A glutamate on a helix of RemB, an extracellular matrix regulator from Alicyclobacillus, meets three consecutive residues of the starting nanobody's CDR3 loop. The rest of the site includes several glutamines, some hydrophobic side chains and a loop bearing another glutamate.

Target sequence: MFIHIGGDTMVALDDIIGIFPIRVQQEPAVQKLLERLEREERTQTVDVGEVKSMVLTDRTAYFSPISSATLKRRASILETSERIEFR

Starting nanobody: QVQLVESGGGSVQAGGSLRLSCAASGQTFNLFIMGWFRQAPGKEREGVAALRVSDSETYYADSVKGRFTVSLDNAKNTVYLQMNSLKPEDTALYYCAAVQVFTIRPLKPEAYRYWGQGTQVTVSA

Backbone model:
């Protein structure tokens, strides 16, 4: 199952560690993580417009114009639809 | 959506001073860094100065240290570049830029998302 997070970027639900509002980048622990990821070229802004969320995966931190609430809701809907189909 | 509008450019004799202003509007409450860049004809755009919005930490290119000062007026969402002891090699189109995401490279143009249209600074010998 894949979720669209902006632009042409699709992320596998199984790869997602967390979906966070962009304001979390103000926390010192998050900044330390982002510093390491940026040095390793593992950060990506996925589309134009105001960044509203950060999608953290095992490989990359994505900055997305889609809110964390919207992305979480999309992920929940996909999981629910998959369960219904396997009855 | 962030709009940036520069002002304060002009012509000045070598040794003179200018102050550039960049007014930010739109969704500015989550800006991470604002910066000043410049581009002379035939050259690449280069970072001049930047300021982190949360704590006003500043960054300067070596070529302008001691001569230029970046500052922020949070109440007006305006960043300034005070340029003193200007030299002919400072002649360029000066751009304001901003970004909402973390970066360890505040003087690299690639780190920035929003750009103004630029204001010309011309320094005569």
């Amino acid at each position: 199952m894949f979720i669209h997070i902006g632009g042409d970027t699709m992320v596998a639900l199984d790869d997602i560690i967390g979906i966070f509002p962009i304001r979390v980048q103000q926390e010192p622990a998050v900044q330390k993580l982002l510093e390491r990821l940026e040095r390793e070229e593992r950060t990506q802004t996925v589309d134009v417009g105001e960044v509203k969320s950060m999608v953290l995966t095992d490989r990359t931190a994505y900055f997305s114009p889609i809110s964390s609430a919207t992305l979480k809701r999309r992920a929940s809907i996909l999981e629910t639809s998959e369960r219904i189909e396997f009855r | 959506q962030v709009q940036l509008v520069e002002s304060g450019g002009g012509s000045v004799q070598a040794g003179g001073s200018l102050r550039l202003s960049c007014a930010a509007s739109g969704q500015t409450f989550n800006l991470f860094i604002m910066g000043w860049f410049r581009q002379a004809p035939g050259k690449e755009r280069e970072g001049v100065a930047a300021l982190r919005v949360s704590d006003s930490e500043t960054y300067y290119a070596d070529s302008v240290k001691g001569r230029f000062t970046v500052s922020l007026d949070n109440a007006k969402n305006t960043v300034y570049l005070q340029m003193n002891s200007l030299k002919p090699e400072d002649t360029a189109l000066y751009y304001c830029a901003a970004v909402q995401v973390f970066t360890i490279r505040p003087l690299k143009p690639e780190a920035y998302r929003y750009w103004g249209q630029g204001t010309q600074v011309t320094v005569s010998a």

All structures and outcomes here are computed predictions, untested by experiment. Numbering runs sequentially along each chain and follows no antibody scheme. Each step alters the baseline, the best design so far.

## Step 1: Q100Y

Gln100 in CDR3 rests against target Glu50 and makes hydrogen bonds with Gln25 and Val51. With Q100Y, affinity is expected to fall sharply. No reliable pose emerges to explain why, though this version of the binder may struggle to accommodate the ring.

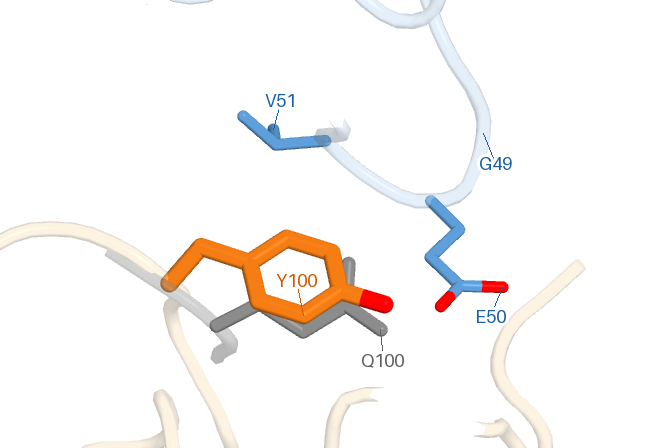
Q100Y, with the old side chain gray, the new one orange and target Gly49, Glu50 and Val51 blue. Throughout, dashed lines are the polar contacts of just the one model drawn; the text goes by what most predictions agree on, which may be fewer bonds.

## Step 2: F102L

Phe102 in CDR3 lies against target Gln31, Leu34 and Glu35, with a backbone hydrogen bond to Gln25. Variant F102L shows a predicted loss in affinity. Its placement is uncertain, but leucine probably covers the helix less well than a broad ring.

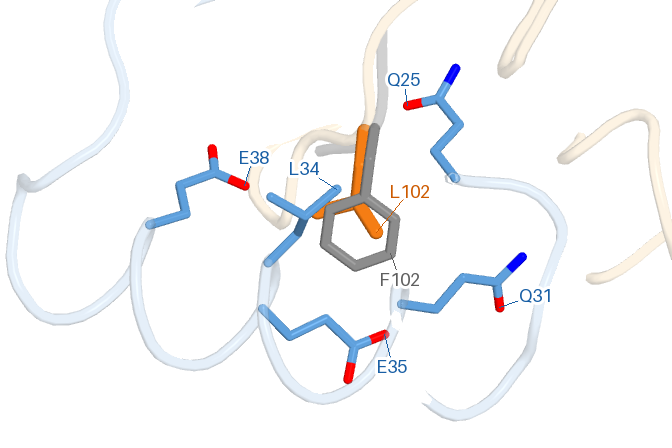
F102L beside target Gln25, Gln31, Leu34, Glu35 and Glu38.

## Step 3: T103S, I104V and R105Y

These CDR3 positions all engage target Glu38: Thr103 by a hydrogen bond, Ile104 through its backbone and Arg105 by a salt bridge. Ile104 also presses against target Glu35, Glu38 and Arg39. The variant is predicted to bind less favorably than the baseline. It has no dependable pose, and no single change can be blamed.

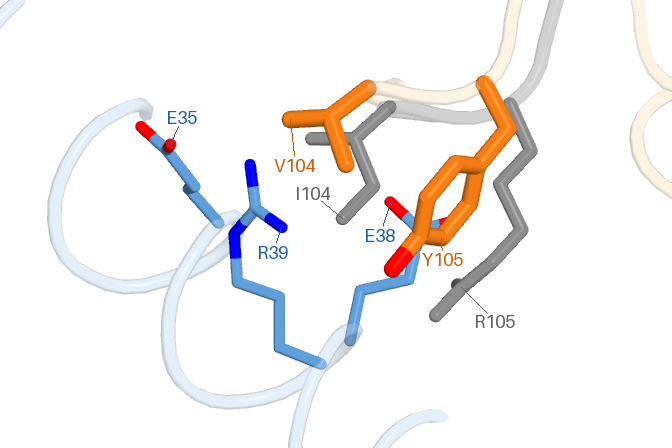
I104V and R105Y beside target Glu35, Glu38 and Arg39.

## Step 4: F102R

Arginine replaces the ring lying on target Gln31, Leu34 and Glu35. Following F102R, predicted binding is greatly reduced. The new contacts are unclear, but a flexible, charged side chain probably suits Leu34 poorly, despite the glutamates nearby.

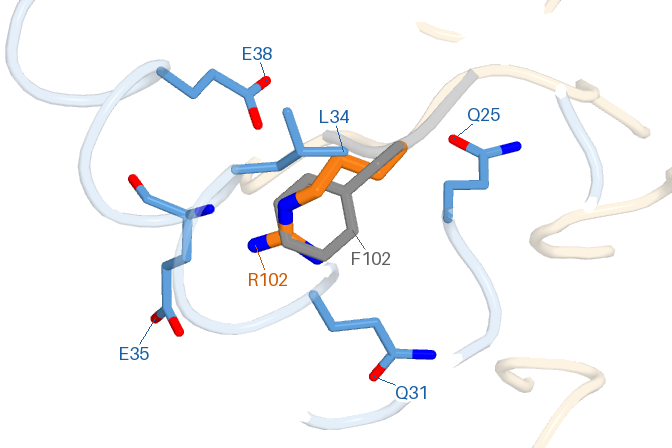
F102R near target Gln25, Gln31, Leu34, Glu35 and Glu38.

## Step 5: F32W

Phe32 in CDR1 only grazes target Gln25, Gln26 and Gln31. Computed affinity following F32W increases over the baseline. Trp32 settles against all three glutamines, suggesting that its larger ring closes a gap, and flat amide groups are good partners for an aromatic face. The change is kept.

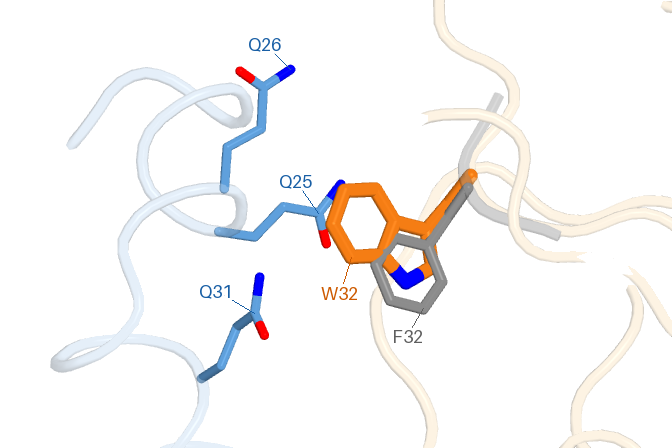
F32W beside target Gln25, Gln26 and Gln31.

## Step 6: I104L

The binder's Ile104 sits against target Glu35, Glu38 and Arg39. The model suggests that I104L leaves affinity far lower than before. No trustworthy pose results. Since the two side chains are the same size, the position of the branch probably matters.

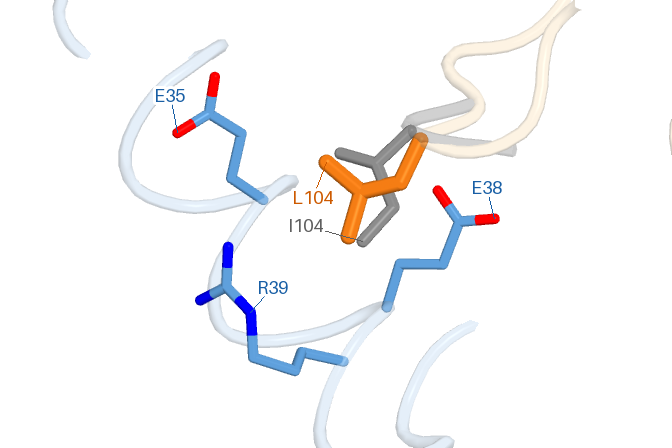
I104L beside target Glu35, Glu38 and Arg39.

## Step 7: Q27W, V101S and Y114D

Gln27 in CDR1 touches target Glu50. In CDR3, Val101 covers target Val51 and Phe63, while Tyr114 skims Gly49 and Glu50. With these changes, affinity is expected to drop steeply. The complex is too uncertain to read. Polar serine on a hydrophobic patch is a plausible cause, but it is not tested alone.

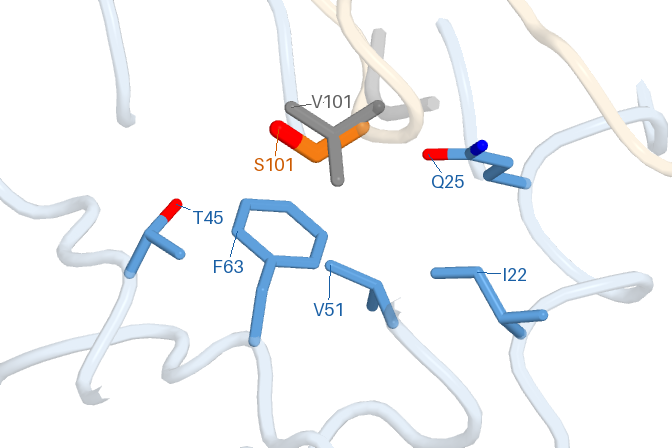
V101S among target Ile22, Gln25, Thr45, Val51 and Phe63.

## Step 8: F102P, R113K and Y114W

In CDR3, Phe102 covers the helix around target Leu34, Arg113 hydrogen-bonds to the backbone of target Asp47, and Tyr114 brushes the same target loop. The variant shows a large predicted loss in affinity and has no clear pose. Proline removes an aromatic ring and constrains the backbone, though the other changes may also contribute.

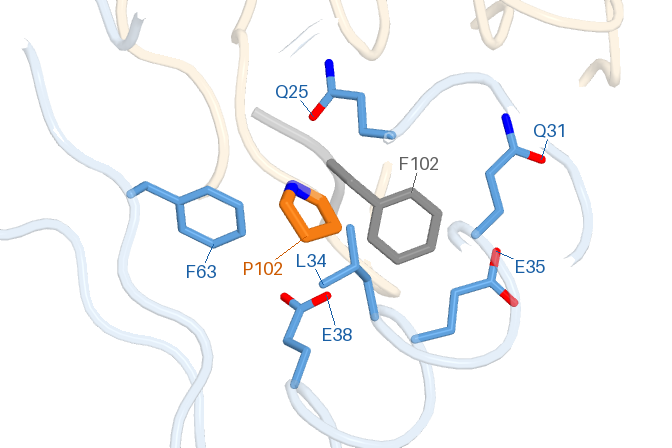
F102P near target Gln25, Gln31, Leu34, Glu35, Glu38 and Phe63.

## Step 9: W32L

The binder's Trp32 spans target Gln25, Gln26 and Gln31. The W32L variant is predicted to bind far less favorably than the baseline. Its contacts cannot be assigned, but the order of tryptophan, phenylalanine and then leucine suggests a need for a wide, flat surface.

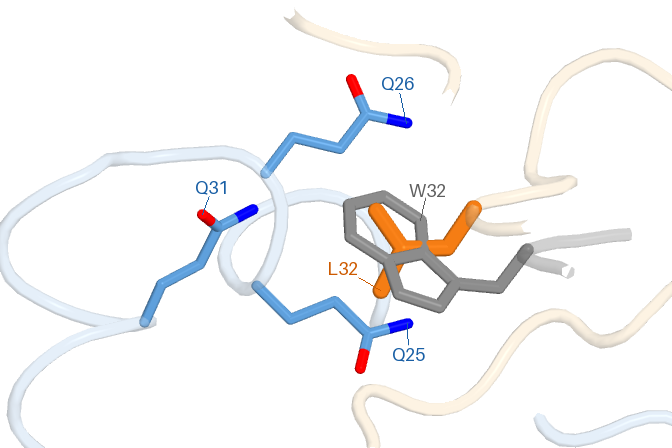
W32L beside target Gln25, Gln26 and Gln31.

## Step 10: F29Y

Phe29 in CDR1 hardly reaches target Glu50. Following F29Y, predicted binding is essentially unaltered. Tyr29 leans on Glu50 and hydrogen-bonds to it, perhaps only repaying the cost of displacing water. The baseline keeps Phe29.

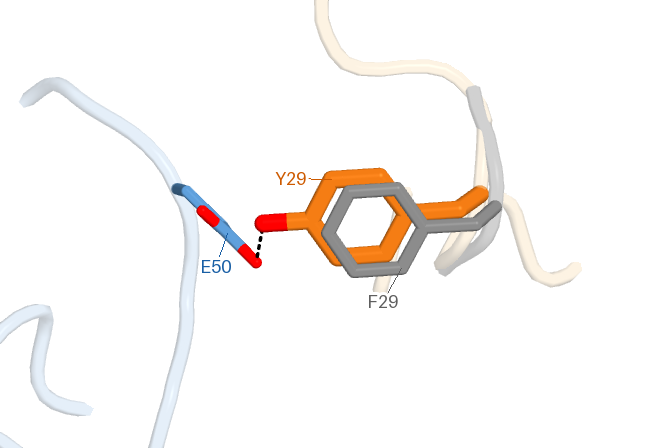
F29Y beside target Glu50.

## Step 11: R105Y

In the baseline, Arg105 forms salt bridges with target Glu38 and Glu41. Modelled affinity following R105Y increases. Tyr105 lies against Glu38, while the salt bridges and binder Arg113's bond to target Asp47 disappear. Exposed salt bridges are often worth little, so a ring covering the glutamate's carbon chain may offer more. The change is kept, and it hints that the loss in step 3 involves T103S or I104V.

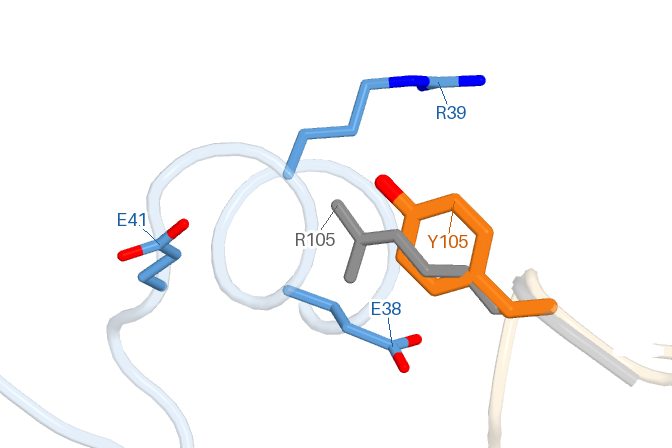
R105Y beside target Glu38, Arg39 and Glu41.

## Step 12: Y105I

The binder's Tyr105 rests on target Glu38. The model suggests that Y105I leaves affinity much lower. Ile105 scarcely meets Glu38, and binder Gln27 loses a hydrogen bond to target Glu50. Reach, which both tyrosine and arginine have, seems to count for more than hydrophobicity.

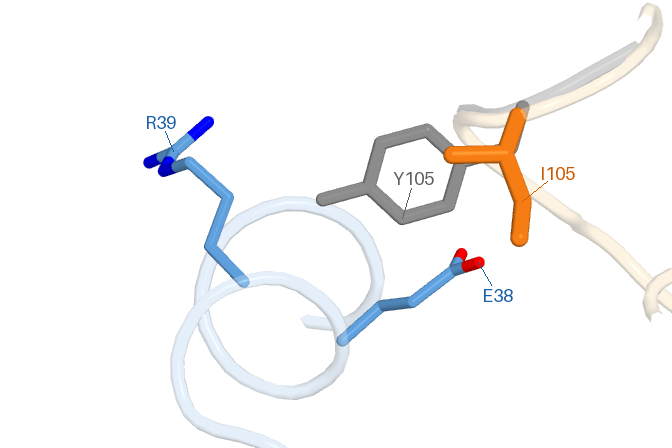
Y105I beside target Glu38 and Arg39.

## Step 13: F29E, V53I and Q100Y

Phe29 grazes target Glu50, Val53 in CDR2 has no lasting target contact, and Gln100 engages target Gln25, Glu50 and Val51. With all three changes, affinity is expected to rise greatly.

Glu29 makes a backbone hydrogen bond to target Glu50, despite their like charges, and Ile53 still has no steady partner. Tyr100 keeps the backbone bond to target Gln25 and lies along Gly49, Glu50 and Val51. Binder Asn30 now touches target Ile22 and Glu50, trading its earlier hydrogen bond to Glu50 for a backbone one, while binder Gln27 loses its bond to that glutamate.

Q100Y alone fares badly in step 1, so its effect appears to depend on its companions or on the changes kept since. All three enter the baseline, with no way to divide the credit.

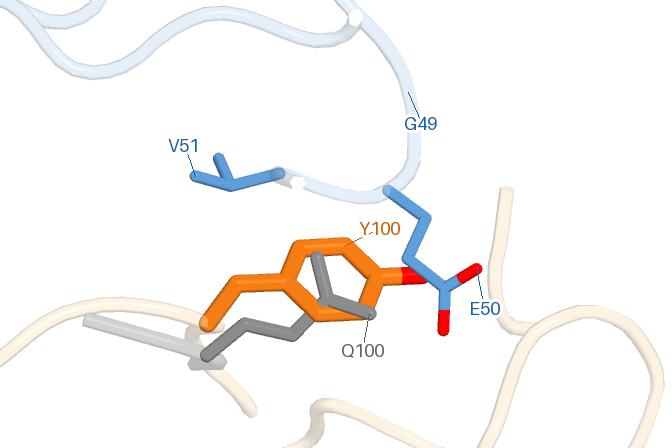
Q100Y beside target Gly49, Glu50 and Val51.

## Step 14: V101H

The binder's Val101 contacts target Val51 and Phe63. Variant V101H shows about the same predicted affinity. His101 stays on Phe63 and hydrogen-bonds to target Thr45, which may offset the lost contacts with Val51 and between binder Ser54 and target Gln26. Valine stays.

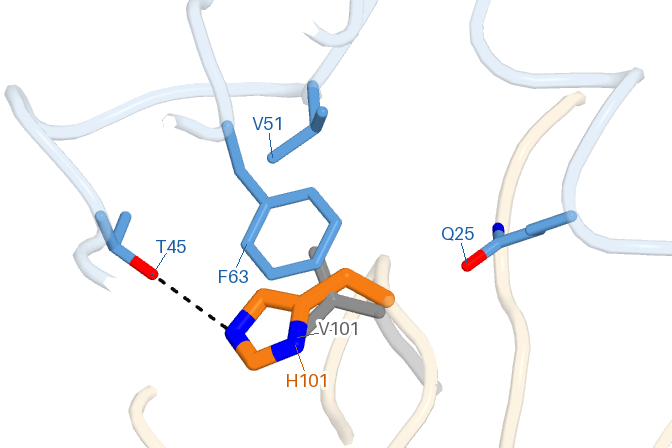
V101H among target Gln25, Thr45, Val51 and Phe63.

## Step 15: S54F

Ser54 in CDR2 touches target Gln26. The S54F variant is predicted to bind more favorably than the baseline. Phe54 meets the same glutamine, probably covering more of it, and binder Trp32 regains close contact with target Gln31. The change is kept.

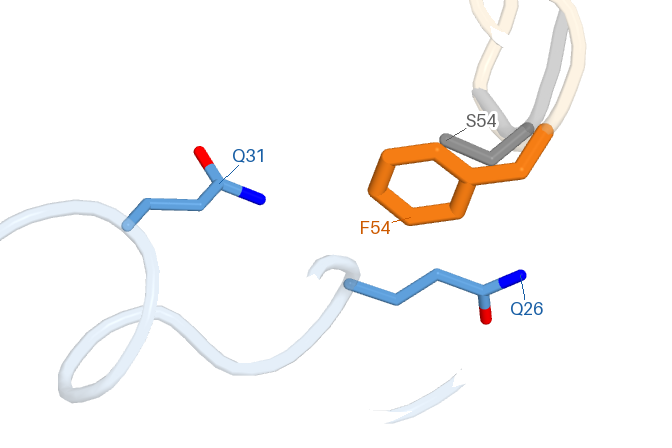
S54F beside target Gln26 and Gln31.

## Step 16: F102K

The binder's Phe102 still lies on target Gln31, Leu34 and Glu35. Following F102K, predicted binding is sharply reduced. The binder shifts, Lys102 only brushes target Thr45, and Tyr105 and Arg113 leave target Glu38 and Val48, respectively. The ring probably helps anchor CDR3, and it is retained.

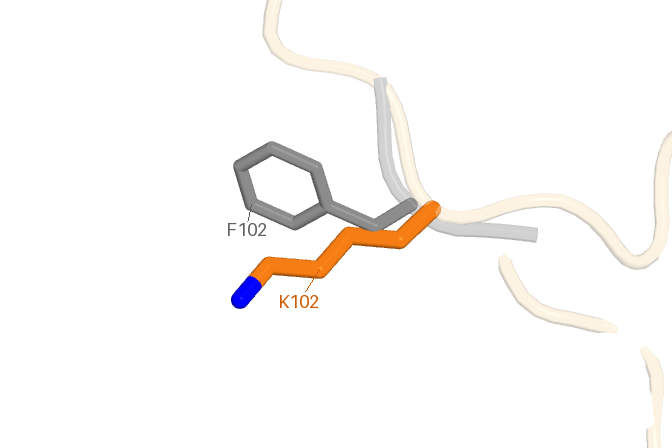
F102K with the old binder laid onto the new pose and no target residue near enough to draw.

## What the predictions favor

The best design carries F29E, F32W, V53I, S54F, Q100Y and R105Y. It is predicted to bind far better than the start, with a confidently modelled interface.

Final nanobody: QVQLVESGGGSVQAGGSLRLSCAASGQTENLWIMGWFRQAPGKEREGVAALRIFDSETYYADSVKGRFTVSLDNAKNTVYLQMNSLKPEDTALYYCAAVYVFTIYPLKPEAYRYWGQGTQVTVSA

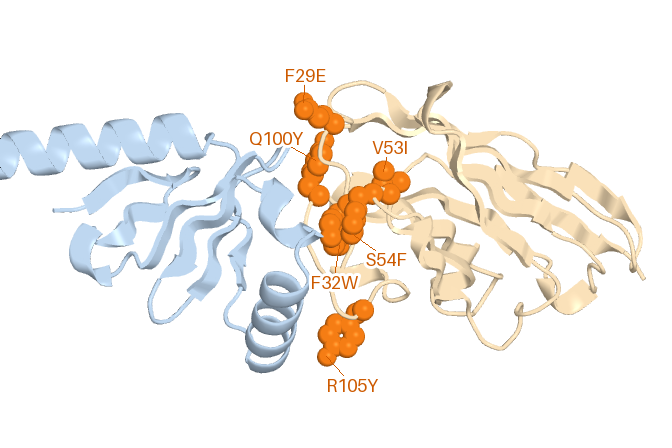
The final complex, with the target pale blue, the binder pale orange and side chains that differ from the start as orange spheres.

On the target helix running from Gln31 to Arg39, the predictions favor the binder's Phe102, Ile104 and Tyr105, with Thr103 hydrogen-bonding to target Glu38. The target's glutamines suit large aromatic side chains at binder positions 32 and 54, and its Phe63 accepts either valine or histidine at 101. Along the target's Glu50 loop, binder Gln27, Glu29 and Asn30 supply hydrogen bonds involving backbone atoms, while Tyr100 is favored only in the combination that includes Glu29 and Ile53.

The predictions argue against replacing Phe102, moving the branch at 104, or putting smaller aliphatic side chains at 32 or 105. Although the site is rich in glutamates, they favor aromatic rings over positive charges at both 102 and 105.